# Fitting a nanobody to a DUF3052 protein

The target is a DUF3052 domain-containing protein from the bacterial phylum Actinomycetota. The site in question consists mostly of loops, with acidic side chains flanking several hydrophobic ones.

Target sequence: MSATTTPLPRKLGLTGEIVFTVRHAPAGFAALLEAEGGTGDAIWQQTMLAPIDVVIAFHTRRDALVAEWPKLTAPLASDGAVWVAWPTHDTDPVTGSPADLSADRARAALEPLGWVPAKSCTIDETWSAARFERRQRPLRPKEAARARRGR

Starting nanobody: EVQLQASGGGFVQPGGSLRLSCAASGAIFRNGVMGWFRQAPGKEREFVSAIAWFKGGRHYYADSVKGRFTISRDNSKNTVYLQMNSLRAEDTATYYCAWDRIFSDTGEYEYWGQGTQVTVSS

A model of the two together, with the target as the first chain:
Amino acid sequence: MSATTTPLPRKLGLTGEIVFTVRHAPAGFAALLEAEGGTGDAIWQQTMLAPIDVVIAFHTRRDALVAEWPKLTAPLASDGAVWVAWPTHDTDPVTGSPADLSADRARAALEPLGWVPAKSCTIDETWSAARFERRQRPLRPKEAARARRGR
Amino acid sequence: EVQLQASGGGFVQPGGSLRLSCAASGAIFRNGVMGWFRQAPGKEREFVSAIAWFKGGRHYYADSVKGRFTISRDNSKNTVYLQMNSLRAEDTATYYCAWDRIFSDTGEYEYWGQGTQVTVSS
């Protein structure tokens, strides 16, 4: 059997010496991470004390995501990121209520706030996710020339 | 099994300084956190400071102690220090150190040391 599939903790960046927090985790998420090799040296933080390197937030509704966004980002380290997870289908998997969050809806809600999607992954059959990072300012011409020369 | 021994408490005047130590023996997890908590009589235990056991360390402070307290460690001795400066009467409490793989500010830690008393009084 080939072992070419990247484990979920590595896809999410939950390895190495980082601190991460999970918001609104579905039942079994901790067990899923362990079944896929665990998070190694990373520390799971159960509070929103700064600094946090990675936040993983499970949401089914766009308005709830936007309402929580200041709380998710305030403790984030300067190079930190938020994974937003949403139901792959249009239904909240716990309540059965309609869900209104998706890759496109998360992007539309968060890009005006200065956050852009950098990469995505499938968490499991129920949840998909995208990593959002702060929008970087464009380099000015002198800064761009120095970066190319200094490699 | 981890055993923790907190020490360095005492009596000090307002504005003074104390340095607490928490020595750990037994198995320390690489992905663990050493936390300091304090409890005054009649009050709930509250978070003071924590350090993640990363190679470079990562430090956390409650708002009430930022700028006055500094957490540090000695990598060779499995010991964490809490330097407490500019002490105030409201810092009077029993101080406890704790260790866990999960970082929390609510005090649900797996391992706890015995407390050391800090009294700030004129």
């Amino acid at each position: 059997m080939s072992a070419t599939t990247t484990p979920l903790p590595r896809k999410l960046g939950l390895t190495g010496e980082i601190v991460f927090t999970v918001r609104h985790a579905p039942a079994g998420f901790a067990a899923l991470l362990e079944a896929e090799g665990g998070t190694g040296d990373a520390i799971w933080q159960q509070t929103m004390l700064a600094p946090i390197d990675v936040v993983i937030a499970f949401h089914t509704r766009r308005d709830a995501l936007v309402a929580e966004w200041p709380k998710l980002t305030a403790p984030l380290a300067s190079d930190g990121a938020v994974w937003v997870a949403w139901p792959t289908h249009d239904t909240d998997p716990v309540t059965g209520s309609p869900a209104d969050l998706s890759a496109d809806r998360a992007r539309a809600a968060l890009e005006p706030l200065g956050w852009v999607p950098a990469k995505s992954c499938t968490i499991d059959e129920t949840w998909s996710a995208a990593r959002f990072e702060r929008r970087q300012r464009p380099l000015r011409p002198k800064e761009a020339a120095r970066a190319r020369r200094g490699r | 099994e981890v055993q923790l021994q907190a020490s360095g408490g005492g009596f000090v005047q307002p504005g003074g300084s104390l340095r607490l130590s928490c020595a750990a023996s037994g198995a320390i997890f690489r992905n663990g956190v050493m936390g300091w908590f304090r409890q005054a009589p009649g009050k709930e235990r509250e978070f003071v400071s924590a350090i993640a056991w990363f190679k470079g360390g990562r430090h956390y402070y409650a708002d009430s102690v930022k700028g006055r307290f500094t957490i540090s460690r000695d990598n060779s001795k499995n010991t964490v220090y809490l330097q407490m400066n500019s002490l105030r009467a409201e810092d009077t409490a029993t101080y406890y150190c704790a260790w866990d793989r999960i970082f929390s500010d609510t005090g649900e830690y797996e391992y706890w040391g015995q407390g050391t008393q800090v009294t700030v009084s004129s």

Every structure and verdict here is a computed prediction, with no experiment behind it. Residues are numbered sequentially along each chain, without an antibody numbering scheme.

In the starting model, all three of the nanobody's binding loops meet the target. CDR1 lies against target D41 and I43, CDR2 reaches from target E17 to D53, and CDR3 runs alongside target W44 to T47. Framework residues F47 and Y60 cover target L49 to P51.

Each round makes substitutions in the best nanobody so far, called the reference. They carry forward only if the variant replaces it.

## Round 1: F54N and K55A

In CDR2, F54 rests against target E17, I18, V19 and I43, while K55 hydrogen bonds to target E17 through its backbone. The prediction flags F54N with K55A for a large affinity loss, so the reference stays.

The variant has no reliable placement on the target. Losing the ring's broad contact may be responsible, though the two substitutions cannot be separated.

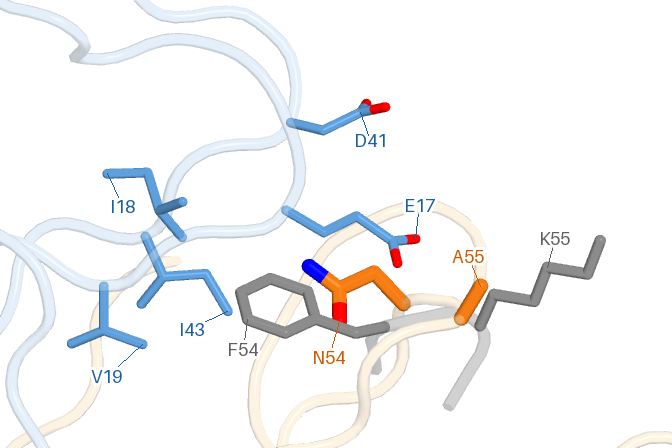
F54N and K55A overlaid on the reference pose, with old side chains in gray, new ones in orange, and target E17, I18, V19, D41 and I43 in blue. These views use one predicted model apiece and draw its polar contacts as dashes; the discussion ignores those that don't recur across predictions.

## Round 2: F54Y and H59I

F54Y adds a hydroxyl to the ring lying on target V19 and I43, and H59I replaces a CDR2 residue that grazes target P51. Together they greatly weaken predicted binding, and neither is kept.

The model cannot settle on a bound arrangement. A buried hydroxyl needs room and a partner, and this one may lack either, but H59I could also contribute.

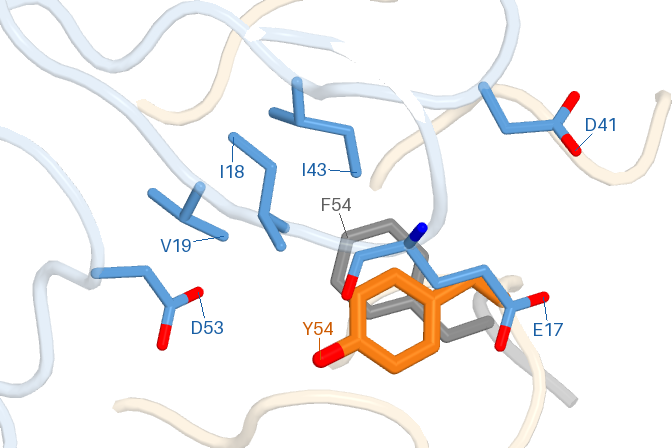
F54Y overlaid on the reference pose, near target E17, I18, V19 and I43.

## Round 3: F54W and K55E

Here the ring beside target V19 and I43 grows, and the CDR2 residue bonded to target E17 reverses its charge. In the modelled complex, this is a strongly affinity-reducing change, and it is dropped.

No trustworthy pose emerges. Tryptophan may crowd the site, and glutamate may be repelled by target E17.

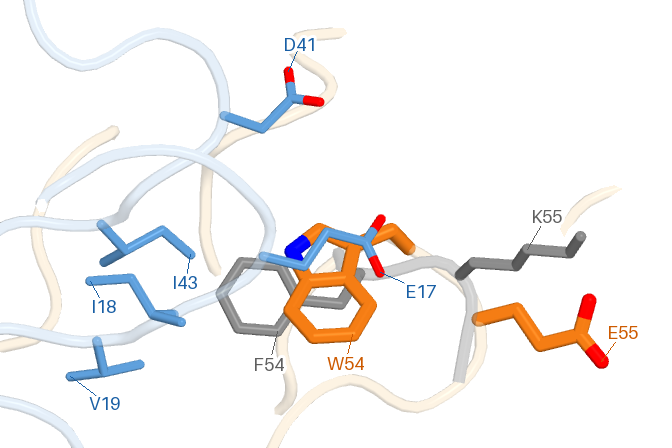
F54W and K55E overlaid on the reference pose, beside target E17, V19 and I43.

## Round 4: V33W and S104N

V33 in CDR1 sits against target I43, while S104 in CDR3 only brushes target T47. Set against the reference, the variant's predicted affinity comes out far behind, so it is discarded.

Its contacts are too uncertain to read. One plausible problem is that tryptophan cannot fit where a compact valine did.

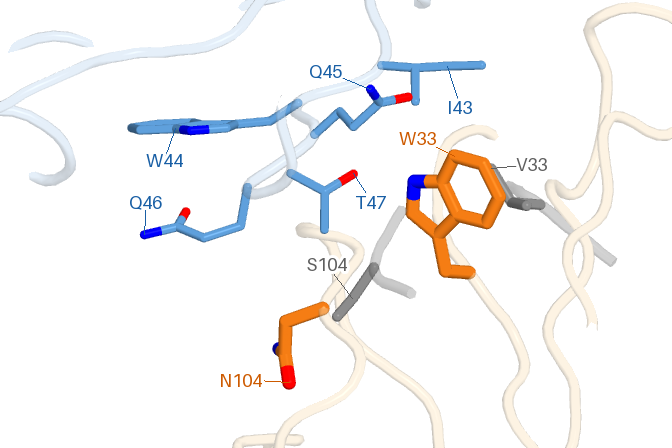
V33W and S104N with target residues I43 through T47.

## Round 5: R30H, G32S and D105N

In CDR1, R30 forms a salt bridge with target D41, and G32 skims target I43. In CDR3, D105 hydrogen bonds to target T47 and leans on both T47 and L49. For this trio of substitutions, predicted binding is lower, and the reference stands.

H30 touches and hydrogen bonds to target D41, but the salt bridge is gone. S32 remains peripheral, and N105 keeps only the packing against target T47. The thinner polar contacts could explain the decline.

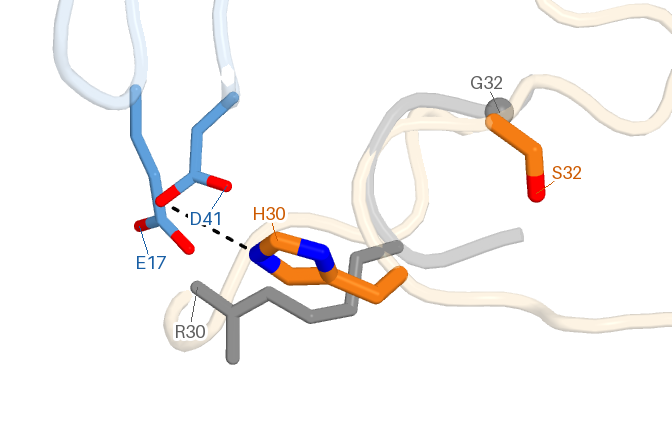
R30H and G32S with target E17 and D41.

## Round 6: R30K and F54L

R30K retains the positive charge facing target D41, while F54L puts a smaller hydrophobic group where the ring meets target E17, I18, V19 and I43. The pair is flagged for a predicted affinity loss and set aside.

K30 preserves the salt bridge, but L54 reaches only target E17 and I43. Giving up target I18 and V19 with nothing in return is a likely cost, although lysine may share the blame.

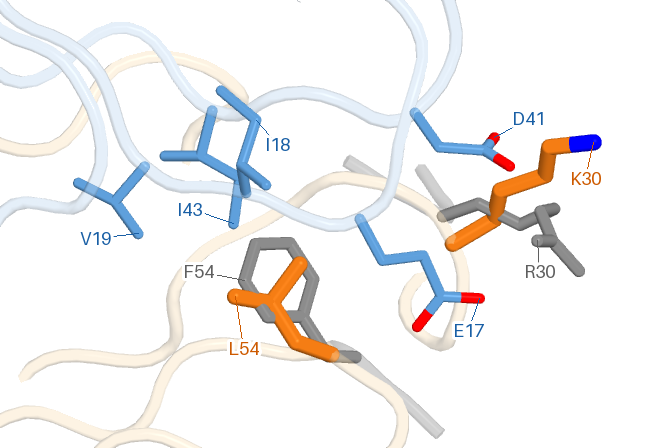
F54L and R30K with target E17, I18, V19, D41 and I43.

## Round 7: F103L and D105I

In CDR3, F103 pairs its backbone with those of target W44 and Q46 and rests on Q45. Nearby D105 contacts target T47 and L49. The substitutions weaken modelled binding and are not retained.

L103 keeps the same contacts, and binder I102 gains one with target W44. I105 still touches target T47, but loses the hydrogen bond to it and the contact with L49. That points tentatively to position 105.

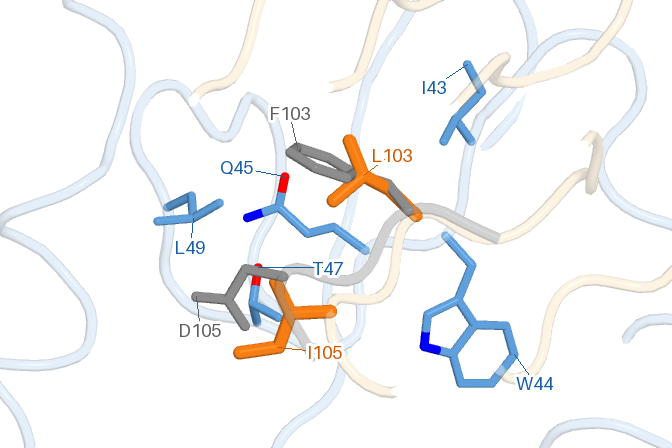
F103L and D105I with target W44, Q45, T47 and L49.

## Round 8: D105G and E110K

D105G removes the side chain that meets target T47 and L49. E110K reverses a CDR3 charge with no lasting target contact. For the computed complex, this change sharply reduces affinity, leaving the reference in place.

The binder cannot be positioned with confidence. Glycine might loosen CDR3, or the charge reversal might alter its shape.

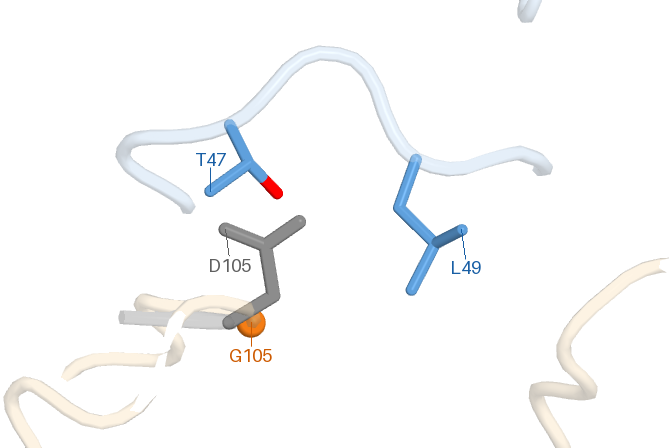
D105G with target T47 and L49.

## Round 9: K55N and D105N

Asparagine replaces two hydrogen-bonding residues: K55, whose backbone meets target E17, and D105, which bonds to target T47. Predicted affinity comes out well behind the reference, and both substitutions are dropped.

There is no dependable structure to explain why. D105N also appears in round 5, which casts suspicion on it without isolating it.

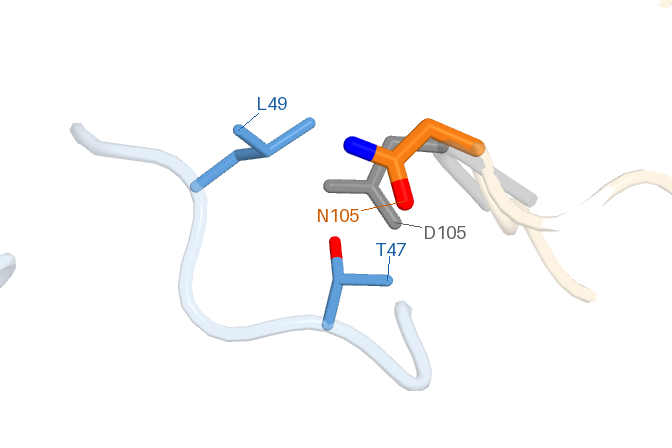
D105N with target T47 and L49.

## Round 10: R30H, I102F and D105S

These substitutions alter the CDR1 salt bridge to target D41 and the CDR3 contacts of I102 with target Q46 and D105 with target T47 and L49. For the combination, expected binding is much lower, so the reference holds.

No convincing complex forms in the model. Disturbing polar contacts in two loops while adding a bulky ring may be too much at once.

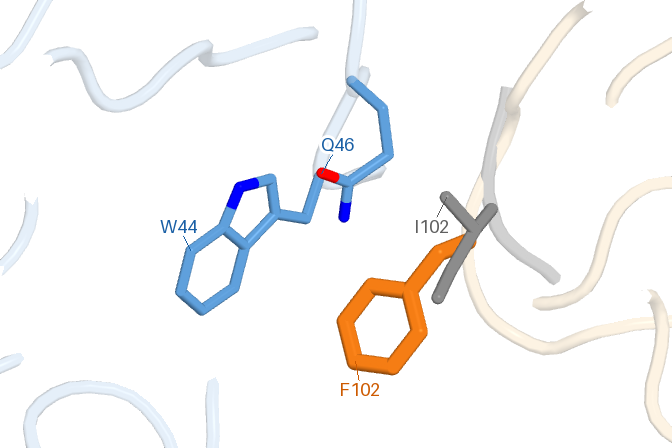
I102F with target W44 and Q46.

## Round 11: R30S, G32P and F54Y

R30 pairs with target D41, G32 lightly touches target I43, and F54 covers the patch around target V19. Replacing all three raises a flag for a large predicted affinity loss, and none carries forward.

The pose is uncertain. Serine cannot make the salt bridge, and proline may force an unsuitable bend at position 32. F54Y has now appeared in two poor variants, though never alone.

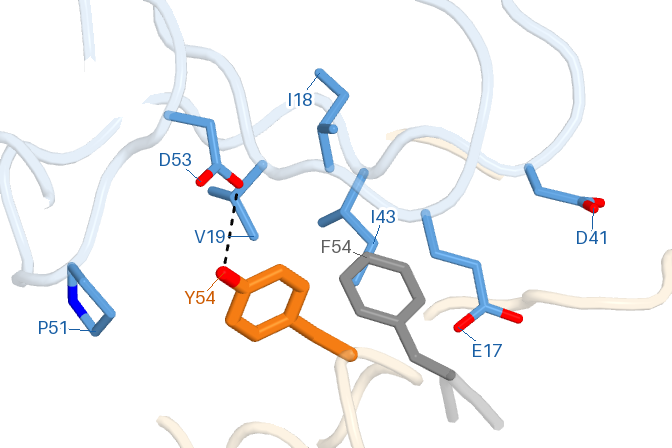
F54Y with target E17, I18, V19 and I43.

## Round 12: I28L and R58Y

I28 in CDR1 has no consistent target contact. R58 in CDR2 lies against target P51 and forms a salt bridge with target D53. The substitutions strengthen predicted binding, and this variant becomes the reference.

Y58 spreads across target V19, P51 and D53 and hydrogen bonds to D53. Its ring plausibly suits the hydrophobic surface while its hydroxyl serves the acid. The gain comes even though K55 loses its bond to target E17 and D105 its contact with target L49. L28 makes no steady contact, but an indirect contribution remains possible.

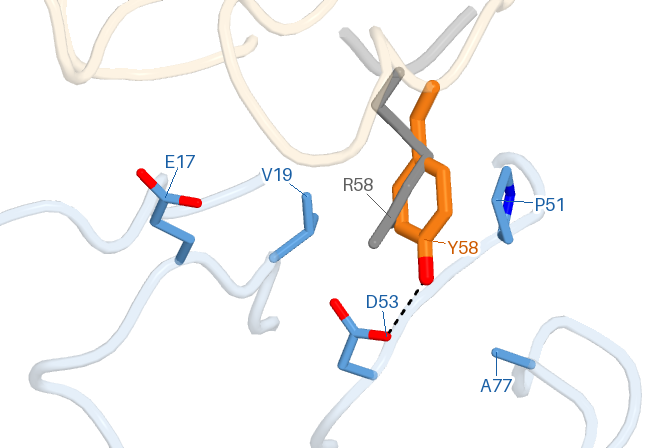
R58Y with target V19, P51, D53 and A77.

## Round 13: F54N and G56S

F54 still covers target E17, I18, V19 and I43, while its CDR2 neighbor G56 has no regular partner. In the modelled complex, the pair is strongly affinity-reducing, so the round 12 reference remains.

The variant finds no reliable pose. In this setting, the small polar side chains apparently fail to make up for the ring.

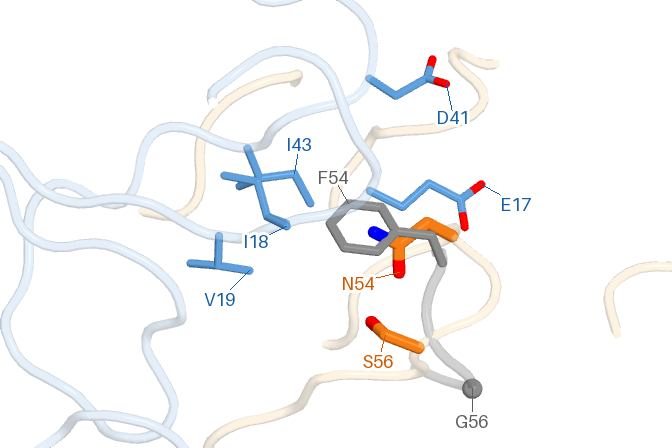
F54N and G56S overlaid on the reference pose, near target E17, I18, V19 and I43.

## Round 14: F29P, F54N and G56S

The same CDR2 pair, again removing the ring from target V19 and I43, is joined by F29P, at a CDR1 position with no steady target contact. Predicted affinity comes out ahead of the reference, and all three are adopted.

N54 sits against target E17 and I43 and hydrogen bonds to the backbones of target I18 and D41. S56 just grazes target E17 and V19. K55 regains its backbone bond to target E17, and Y60 adds a hydrogen bond to target Q45.

Only F29P separates this variant from round 13, so it makes the difference in this background. Proline has no steady target contact itself, but may shape CDR1 so that N54 can settle into its bonds.

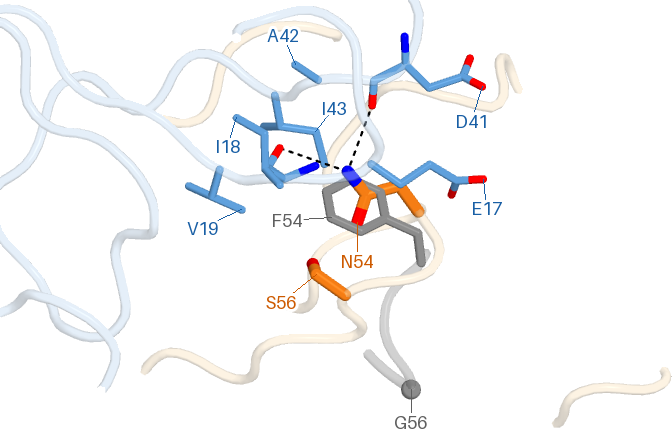
F54N and G56S with target E17, I18, V19, D41 and I43.

## Round 15: K55A and H59L

In CDR2, K55 rests on target E17 and bonds to it through the backbone, while H59 brushes target A50 and P51. For this pair, computed binding is higher, making the variant the new reference.

A55 and L59 reproduce the old contacts, which therefore do not explain the gain. The model does illustrate that a backbone hydrogen bond can survive the loss of a long side chain.

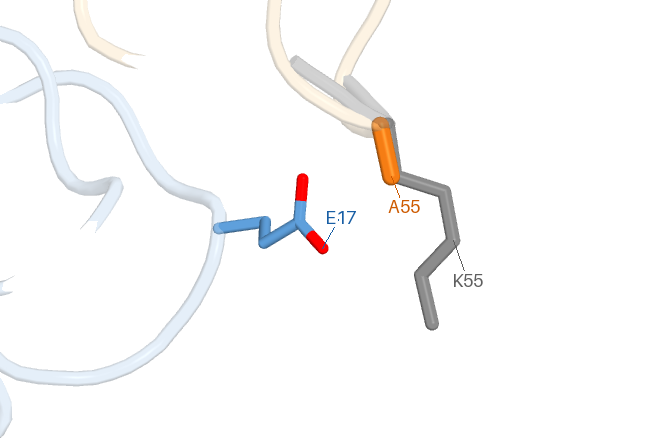
K55A with target E17.

## Round 16: R30N and D105S

In this reference, R30 forms salt bridges with target E17 and D41, while D105 simply rests against target T47. The prediction flags the substitutions as roughly neutral for affinity, and the reference is unchanged.

N30 touches target D41 without either salt bridge, S105 hardly reaches target T47, and Y60 loses its bond to target Q45. These losses cost surprisingly little, perhaps because the remodelled CDR2 now carries more of the interface.

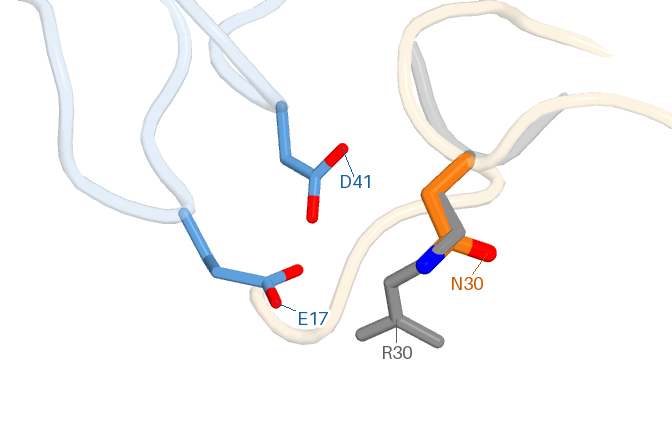
R30N with target E17 and D41.

## What this target wants

The best design is the round 15 variant, carrying I28L, F29P, F54N, K55A, G56S, R58Y and H59L. Its predicted binding is far better than the starting nanobody's, and its interface is modelled with confidence.

Final sequence: EVQLQASGGGFVQPGGSLRLSCAASGALPRNGVMGWFRQAPGKEREFVSAIAWNASGYLYYADSVKGRFTISRDNSKNTVYLQMNSLRAEDTATYYCAWDRIFSDTGEYEYWGQGTQVTVSS

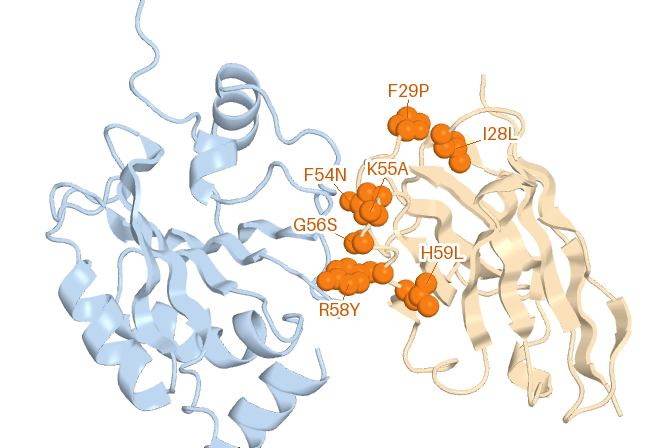
The whole final complex, with the target in pale blue, the binder in pale orange, and side chains that differ from the start as orange spheres.

The predictions favor a CDR2 that combines packing with hydrogen bonds. That means tyrosine at binder position 58, over target V19, P51 and D53, and asparagine at 54, reaching the target backbone. N54 succeeds only alongside P29 and S56; without that proline, every variant replacing F54 fares worse. Alanine suffices at 55, where the bond to target E17 comes from the backbone.

The favored designs also retain compact V33 against target I43, aromatic F47 and Y60 over target L49 to P51, I102 against target Q46, and the backbone pairing of F103 with target W44 and Q46. R30 and D105 are reasonable defaults, though their charges appear dispensable in the final background.

The predictions discourage bulky rings at binder positions 33 and 102, larger rings at 54, an acid at 55, proline at 32 and glycine at 105. Each was tried alongside other substitutions, so these cautions apply most firmly to the combinations tested.